The target is the host attachment protein from unclassified Shimia.

Target sequence: MGIVSKGTWVVVADGEKALFFKNVATAFDPKFRLISSLTSQHRNLQATTDRPGRRTDGGPGQKSAMEQTDTQRIALKRFAQDLADRLLQQERRGSFPKLVIVAAPQLMGTLRNQLHKSVLSKVIAQIDKTLTNHSAERLDKVLKSELVSV

Starting binder sequence: SPEERRRRRIIRLIRRLIRRAERKSPRIARKLRRVLRFMKTADEEYFDDAMEYLEKLERELDAA

The predicted pose of the binder on its target:
């Protein structure tokens, strides 16, 4: 029986943000309330909208493309670490008895490598989906359909 | 065992509520039967969730 009992946390994340939900009701009639969020502090390092001349550096585009890919990968790893640190902080405080992680596939792989064992021991499900494009209100309905219930 | 005694008490409550609900609210009766099925094999860690939900359903039944 896969059960999202009262007090279970659900993290819904992609490479740019993480939304923290708590089931404030029972496993039989869950209600997921947004309790906090975390936004990547590394997006601005990738922004080029303030640099119109960068489109005209027609030298070896090969190098520029490789630098952008590395920058995005570095930013993803940094955000995954920030998320792992936040989860460890909350685990130490006893904030959740159980955890569900819903994350974009690329983030999930990196995050799994960075999560502390004490946090991993409380993870009851991992769902490799990007659901952060929904409002918090709509996510309550989406999470009910995605999670195993009675 | 103490767990099994609690399980039986919860199941008895559910069956009482089902009898009340069968003619008054088919919707609530269906929900109660779902809880009953779950309670037959559920781990004790879920008994508090079950009781809270049953109390909610009882309030809905009283108001119906």

Every structure here, and every effect on binding, comes from computer prediction; nothing was measured in a laboratory.

Problem: The starting binder is the current lead. A mutant carries one mutation in helix 3 of the binder, Glu52 to Ser. How does it compare with the lead?

Solution: The mutant is a poorer predicted binder, by a plain margin, so the lead stays as it is. In the lead, Glu52 forms a salt bridge with the target's Lys6 and rests against the target's Thr26. Ser52 is not placed with confidence, so neither contact can be counted on. A likely reason is charge: serine is neutral and cannot pair with a lysine as glutamate does.

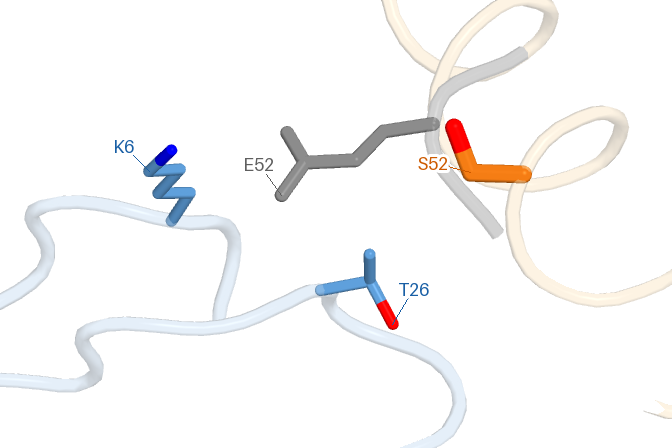
Close-up of Glu52 to Ser beside the target's Lys6 and Thr26, with the old side chain in gray, the new one in orange and the target's residues in blue. Here and below, any dashes link polar atoms that lie close in one sampled model; the discussion ignores those that don't recur across predictions.

Problem: The next mutant of the starting binder has two mutations in helix 3, Tyr46 to Phe and Glu52 to Ile. What happens to predicted binding?

Solution: Predicted binding is reduced, and the starting binder remains the lead. Tyr46 lies against the target's Ile3 and Ser5 and hydrogen-bonds to the target's Lys98, while Glu52 holds its salt bridge to Lys6. Neither new side chain has a reliable modelled position. Isoleucine has no charge to offer Lys6, which probably counts against it, but the two mutations came together and the share due to Phe46 is unknown.

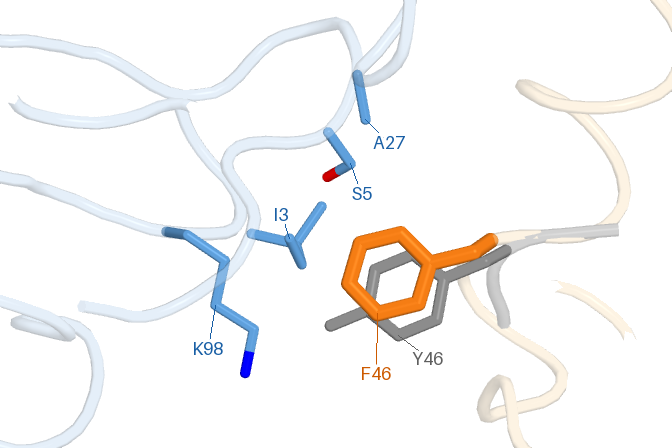
Close-up of Tyr46 to Phe with the target's Ile3, Ser5, Ala27 and Lys98.

Problem: Three mutations now go into the current lead together: Arg34 to Lys in helix 2, and Asp49 to Trp and Glu52 to Ala in helix 3. Does the mutant rank above or below it?

Solution: It ranks far lower, and none of the three is kept. Arg34 makes only a slight contact with the target's Val150. Asp49 does much more: it sits against Ser5, Thr26 and Phe28 of the target and hydrogen-bonds to the backbone of Lys6 and Ala27. Glu52 supplies the salt bridge to Lys6. None of the replacements is confidently placed. Two acidic side chains vanish beside a target lysine, a plausible cause of the large drop, though the mutations cannot be separated.

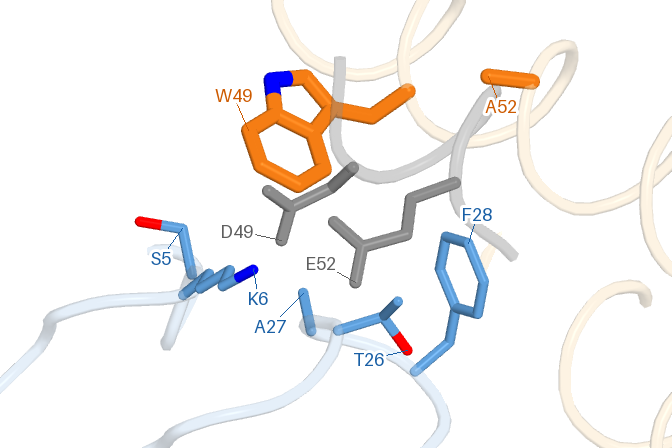
Close-up of Asp49 to Trp and Glu52 to Ala with the target's Ser5, Lys6, Thr26, Ala27 and Phe28.

Problem: A single mutation in helix 2, Phe38 to His, is made in the same lead. Is the mutant a better or a poorer predicted binder?

Solution: Poorer, plainly so, and Phe38 stays. This phenylalanine lies against the target's Ile3, Phe28 and Val150, a greasy group of side chains. His38 has no dependable modelled position among them. Histidine is also aromatic but more polar, which probably suits these hydrophobic neighbors less well.

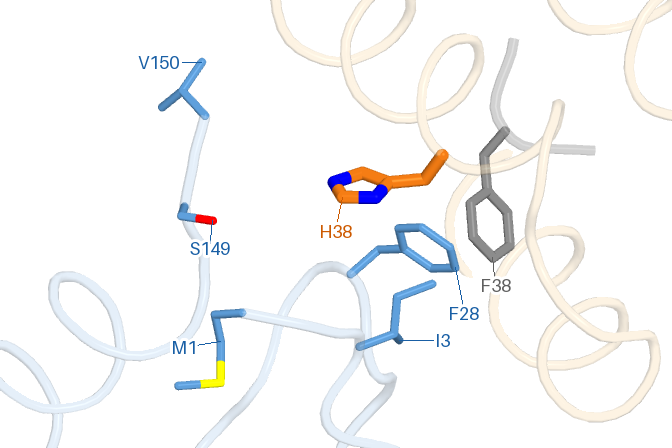
Close-up of Phe38 to His with the target's Met1, Ile3, Phe28, Ser149 and Val150.

Problem: Tyr46, in helix 3 of the lead, is changed to Trp, with nothing else altered. What is the effect?

Solution: The mutation is predicted to weaken binding greatly, so the lead is unchanged. Tyr46 touches Ile3 and Ser5 of the target and hydrogen-bonds to Lys98. The model gives Trp46 no trustworthy placement there. Both residues are aromatic, so the likelier trouble is size: tryptophan is bulkier and may not fit the space that tyrosine fills.

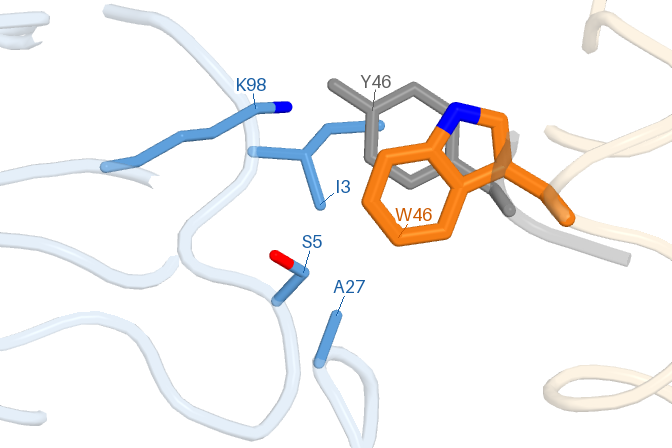
Close-up of Tyr46 to Trp with the target's Ile3, Ser5, Ala27 and Lys98.

Problem: The next mutant pairs Val35 to Asn in helix 2 with Glu45 to Trp in helix 3. Where does it rank against the current lead?

Solution: It ranks lower, and both original residues are retained. Val35 presses against the target's Phe28, and Glu45 forms a salt bridge with the target's Lys98. Confidence is lost at both positions. One mutation puts a polar group near a phenylalanine and the other removes a negative charge near a lysine; either could plausibly hurt, and this mutant cannot say which matters more.

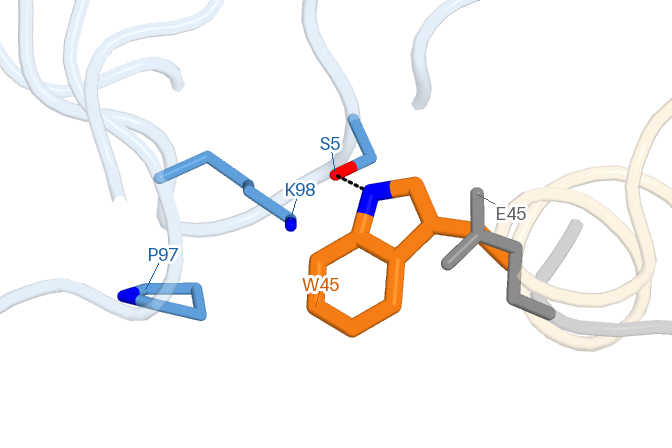
Close-up of Glu45 to Trp with the target's Ser5, Pro97 and Lys98.

Problem: Phe38 to Tyr in helix 2 is combined with Ala50 to Ile in helix 3. Is predicted binding improved or reduced?

Solution: It is reduced by a large margin, and the lead carries on unaltered. Phe38 meets Ile3, Phe28 and Val150 of the target, and the small Ala50 also rests on Phe28. Neither Tyr38 nor Ile50 is modelled with confidence. Isoleucine is much larger than alanine and may crowd Phe28, but tyrosine's added hydroxyl could contribute too.

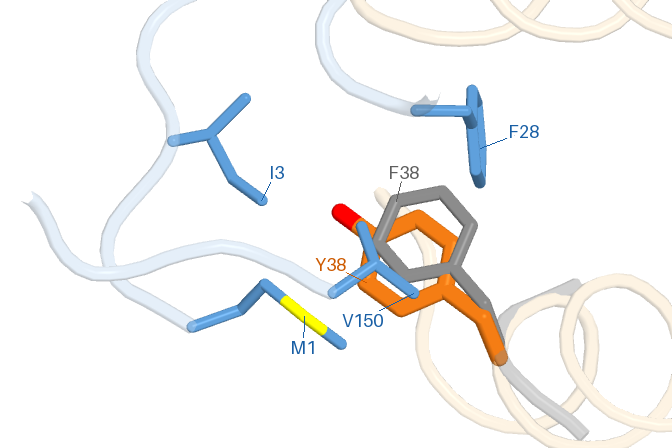
Close-up of Phe38 to Tyr, laid onto the earlier design's pose, with the target's Met1, Ile3, Phe28 and Val150.

Problem: Phe38 to Tyr returns, this time with Glu45 to Arg and Ala50 to His, both in helix 3. How does this triple mutant fare?

Solution: It is a far poorer predicted binder than the lead, which keeps all three original residues. Their contacts are with Ile3, Phe28 and Val150 for Phe38, Lys98 for Glu45, and Phe28 for Ala50. No replacement has a secure position in the model. The clearest suspect is Arg45, whose positive charge would face the positive Lys98, although the other two mutations may share the blame.

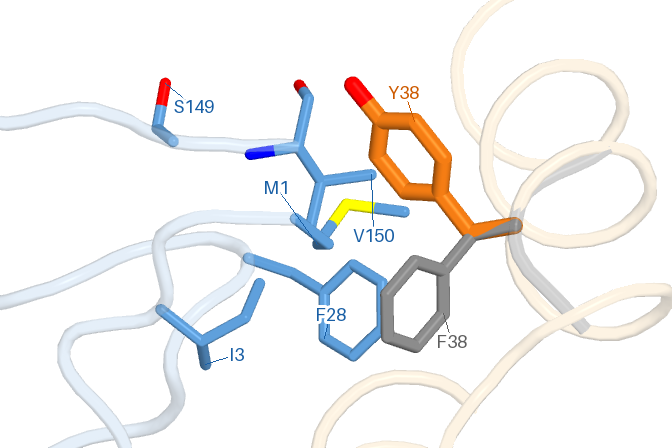
Close-up of Phe38 to Tyr, laid onto the earlier design's pose, with the target's Met1, Ile3, Phe28, Ser149 and Val150.

Problem: Three mutations alter side-chain size: Val35 to Tyr and Phe38 to Val in helix 2, and Ala50 to Tyr in helix 3. What does the prediction say?

Solution: Binding is predicted to be much weaker, and the lead is kept. All three original residues touch the target's Phe28, and Phe38 also reaches Ile3 and Val150. The model is unsure of every new side chain. Together the mutations enlarge two positions and shrink the one between them in sequence, which probably disturbs the fit around Phe28; the individual effects remain unknown.

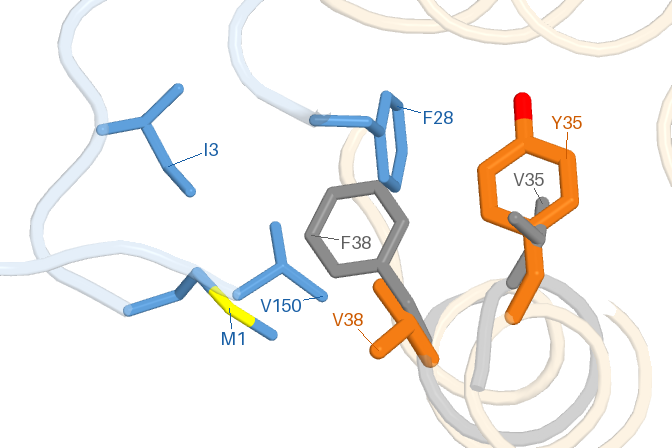
Close-up of Val35 to Tyr and Phe38 to Val, laid onto the earlier design's pose, with the target's Met1, Ile3, Phe28 and Val150.

Problem: Glu45, in helix 3, is changed to Asp, and nothing else changes. Does the shorter acid help or harm?

Solution: The mutation is predicted to strengthen binding, by a plain margin, and Asp45 is carried forward in a new lead. The salt bridge with the target's Lys98 is present before and after, consistent with the negative charge being preserved. Nearby, the binder's Tyr46 gains a hydrogen bond to the backbone of the target's Ile3. That added contact may account for some of the gain.

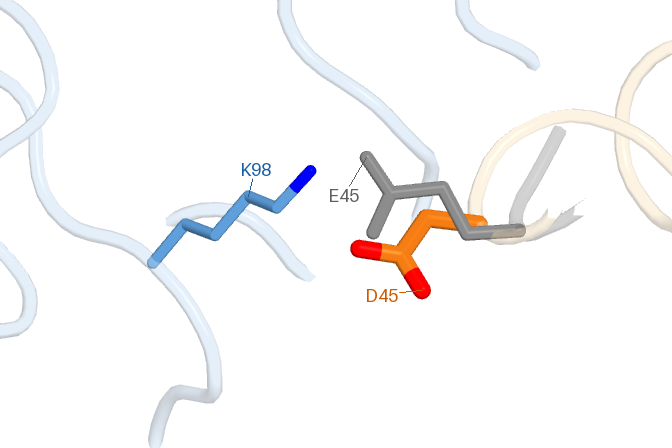
Close-up of Glu45 to Asp with the target's Lys98.

Problem: Starting from the lead with Asp45, a mutant combines Ala50 to Val and Lys56 to Arg, both in helix 3. Which ranks higher, mutant or lead?

Solution: The lead does, by a wide margin, so Ala50 and Lys56 stay. Ala50 rests on the target's Phe28, and Lys56 forms a salt bridge with the target's Asp29. Both contacts become uncertain in the mutant. Valine's extra bulk may be a poor match beside Phe28. Arginine keeps the positive charge, so charge alone does not explain any part it plays.

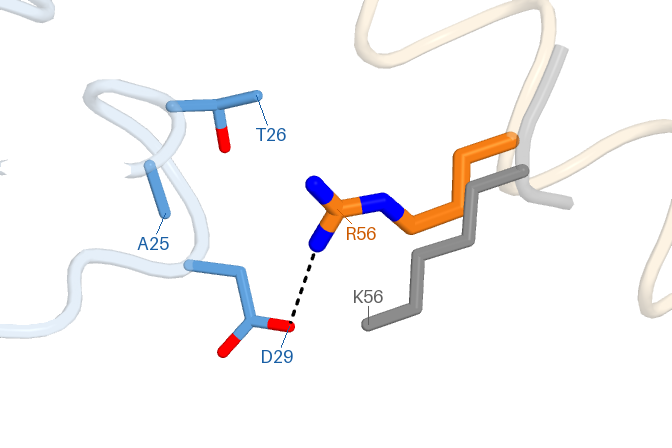
Close-up of Lys56 to Arg with the target's Ala25, Thr26 and Asp29.

Problem: The same lead receives Phe38 to Leu in helix 2, with Tyr46 to Ile and Glu52 to Asp in helix 3. What becomes of predicted binding?

Solution: It falls sharply, and none of the mutations is adopted. In this lead Phe38 touches Ile3 and Phe28 of the target, Tyr46 lies on Ile3 and Ser5 and hydrogen-bonds to the backbone of Ile3, and Glu52 pairs with Lys6 while touching Thr26. All three replacements are poorly defined in the model. Two aromatic rings are lost at once, a reasonable suspect, but the effect of Asp52 cannot be isolated.

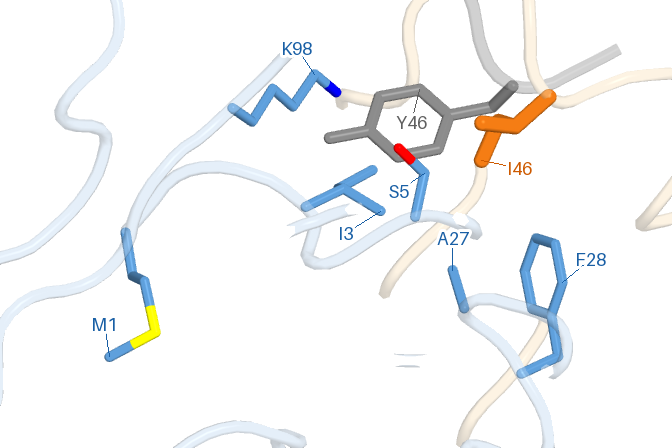
Close-up of Tyr46 to Ile with the target's Met1, Ile3, Ser5, Ala27, Phe28 and Lys98.

Problem: The lead next takes Leu13 to Glu in helix 1, plus Tyr46 to Phe and Glu58 to Asp in helix 3. Is the result a better predicted binder?

Solution: Yes, plainly better, and all three mutations enter the new lead. Positions 13 and 58 have no lasting contact with the target before or after. Phe46 gives up tyrosine's hydrogen bond to the backbone of Ile3 but still lies on Ile3 and Ser5 and now also meets Ala27, while Asp45 adds close packing against Lys98. The greasier ring may suit this spot, yet the gain belongs to the group of three.

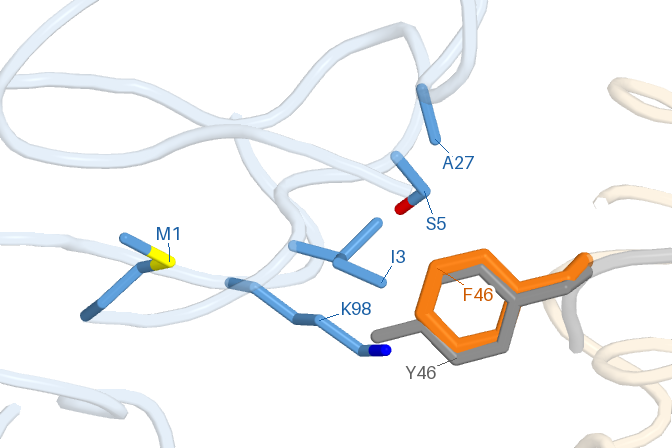
Close-up of Tyr46 to Phe with the target's Met1, Ile3, Ser5, Ala27 and Lys98.

Problem: Two more mutations are added to that lead: Arg34 to Lys in helix 2 and Met51 to Glu in helix 3. Does predicted binding change?

Solution: It is improved, by a plain step, and both mutations are carried forward. Arg34 had touched the target's Val150, a contact Lys34 does not reliably keep, and position 51 has no stable target contact with either residue. The listed contacts therefore do not explain the improvement, and neither mutation can be credited alone.

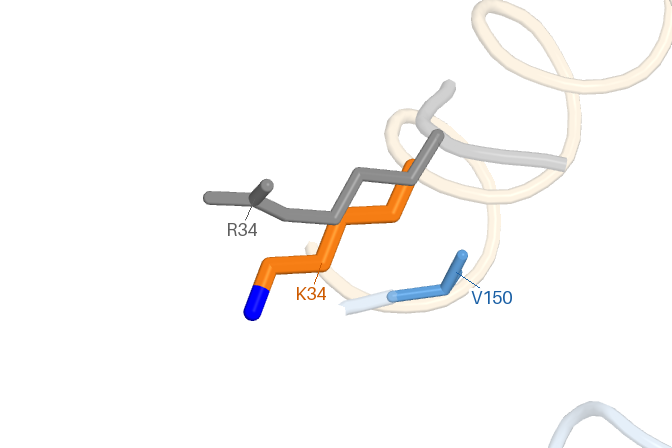
Close-up of Arg34 to Lys with the target's Val150.

Problem: In the updated lead, Asp49 to His and Tyr53 to Trp are made together in helix 3. How does the mutant compare?

Solution: It ranks far lower, and the lead is untouched. Asp49 contacts Ser5, Lys6, Thr26 and Phe28 of the target and hydrogen-bonds to the backbone of Lys6 and Ala27; Tyr53 touches Phe28 and Asp29. Neither new residue settles into a credible position. Losing an acid next to Lys6 is a probable handicap, though bulkier Trp53 may also contribute.

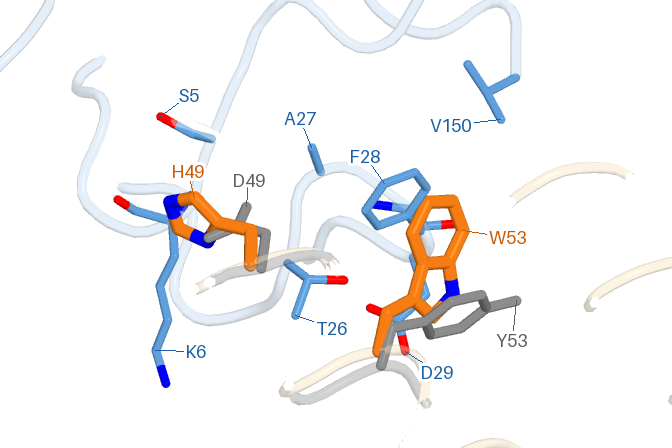
Close-up of Asp49 to His and Tyr53 to Trp, laid onto the earlier design's pose, with the target's Ser5, Lys6, Thr26, Ala27, Phe28, Asp29 and Val150.

Problem: Phe46, in helix 3 of the lead, is changed to Trp on its own. Does a larger ring do better here?

Solution: No: the mutant is a much poorer predicted binder, and Phe46 remains. Phenylalanine touches the target's Ile3, Ser5 and Ala27, whereas Trp46 has no convincing modelled pose. Size is again the likely obstacle, since both side chains are aromatic and largely hydrophobic.

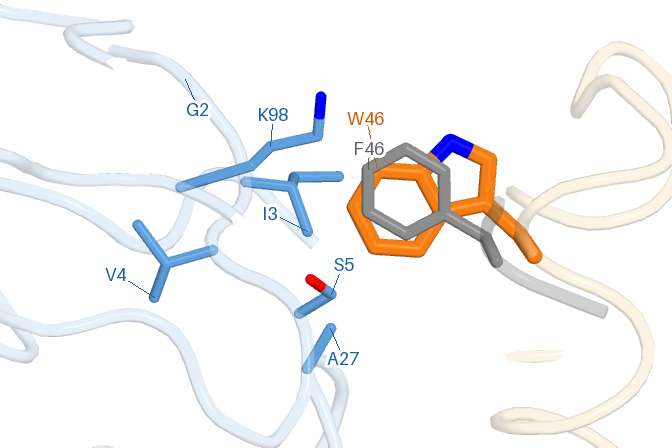
Close-up of Phe46 to Trp with the target's Gly2, Ile3, Val4, Ser5, Ala27 and Lys98.

The best design overall is thus the lead carrying Leu13 to Glu, Arg34 to Lys, Glu45 to Asp, Tyr46 to Phe, Met51 to Glu and Glu58 to Asp. It ranks far above the starting binder, and its interface is modelled with confidence.

Final binder sequence: SPEERRRRRIIREIRRLIRRAERKSPRIARKLRKVLRFMKTADEDFFDDAEEYLEKLDRELDAA

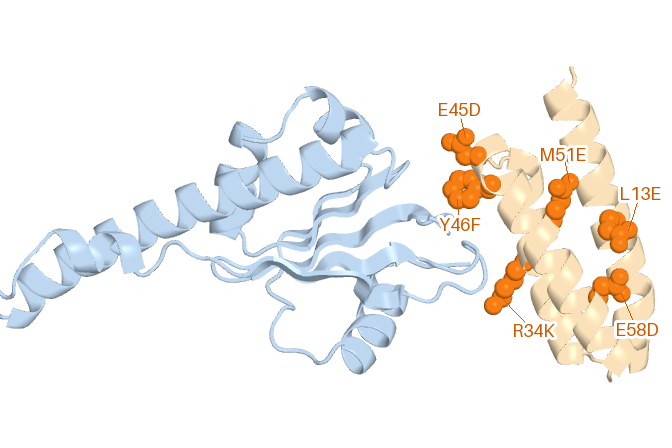
The whole final complex, with the target in pale blue, the binder in pale orange and the side chains that differ from the start as orange spheres.

What the predictions favor is a binder whose charges answer the target's and whose hydrophobic side chains fit closely. An acid at 45 faces the target's Lys98, and aspartate there beats glutamate in a direct comparison. Glu52 pairs with Lys6; serine alone is worse, and isoleucine, alanine and aspartate all appear in losing groups. Asp49 seems worth keeping for its contacts around Lys6 and Ala27, and Lys56 for its pairing with Asp29, though both were tested only in company.

Around the target's Phe28, the predictions favor phenylalanine at 38, where histidine alone is worse and tyrosine, valine and leucine fail in combinations. They also lean toward Val35, a small Ala50 and Tyr53, with the same caution about combined mutations. Position 46 favors a single aromatic ring: phenylalanine is in the best design, although it also appeared in one losing pair, while tryptophan fails alone against both tyrosine and phenylalanine.

The things to avoid are lost or reversed charge beside the lysines and extra bulk at 46 and, more tentatively, 50. The mutations at 13, 34, 51 and 58 accompany gains, but their separate effects remain unknown.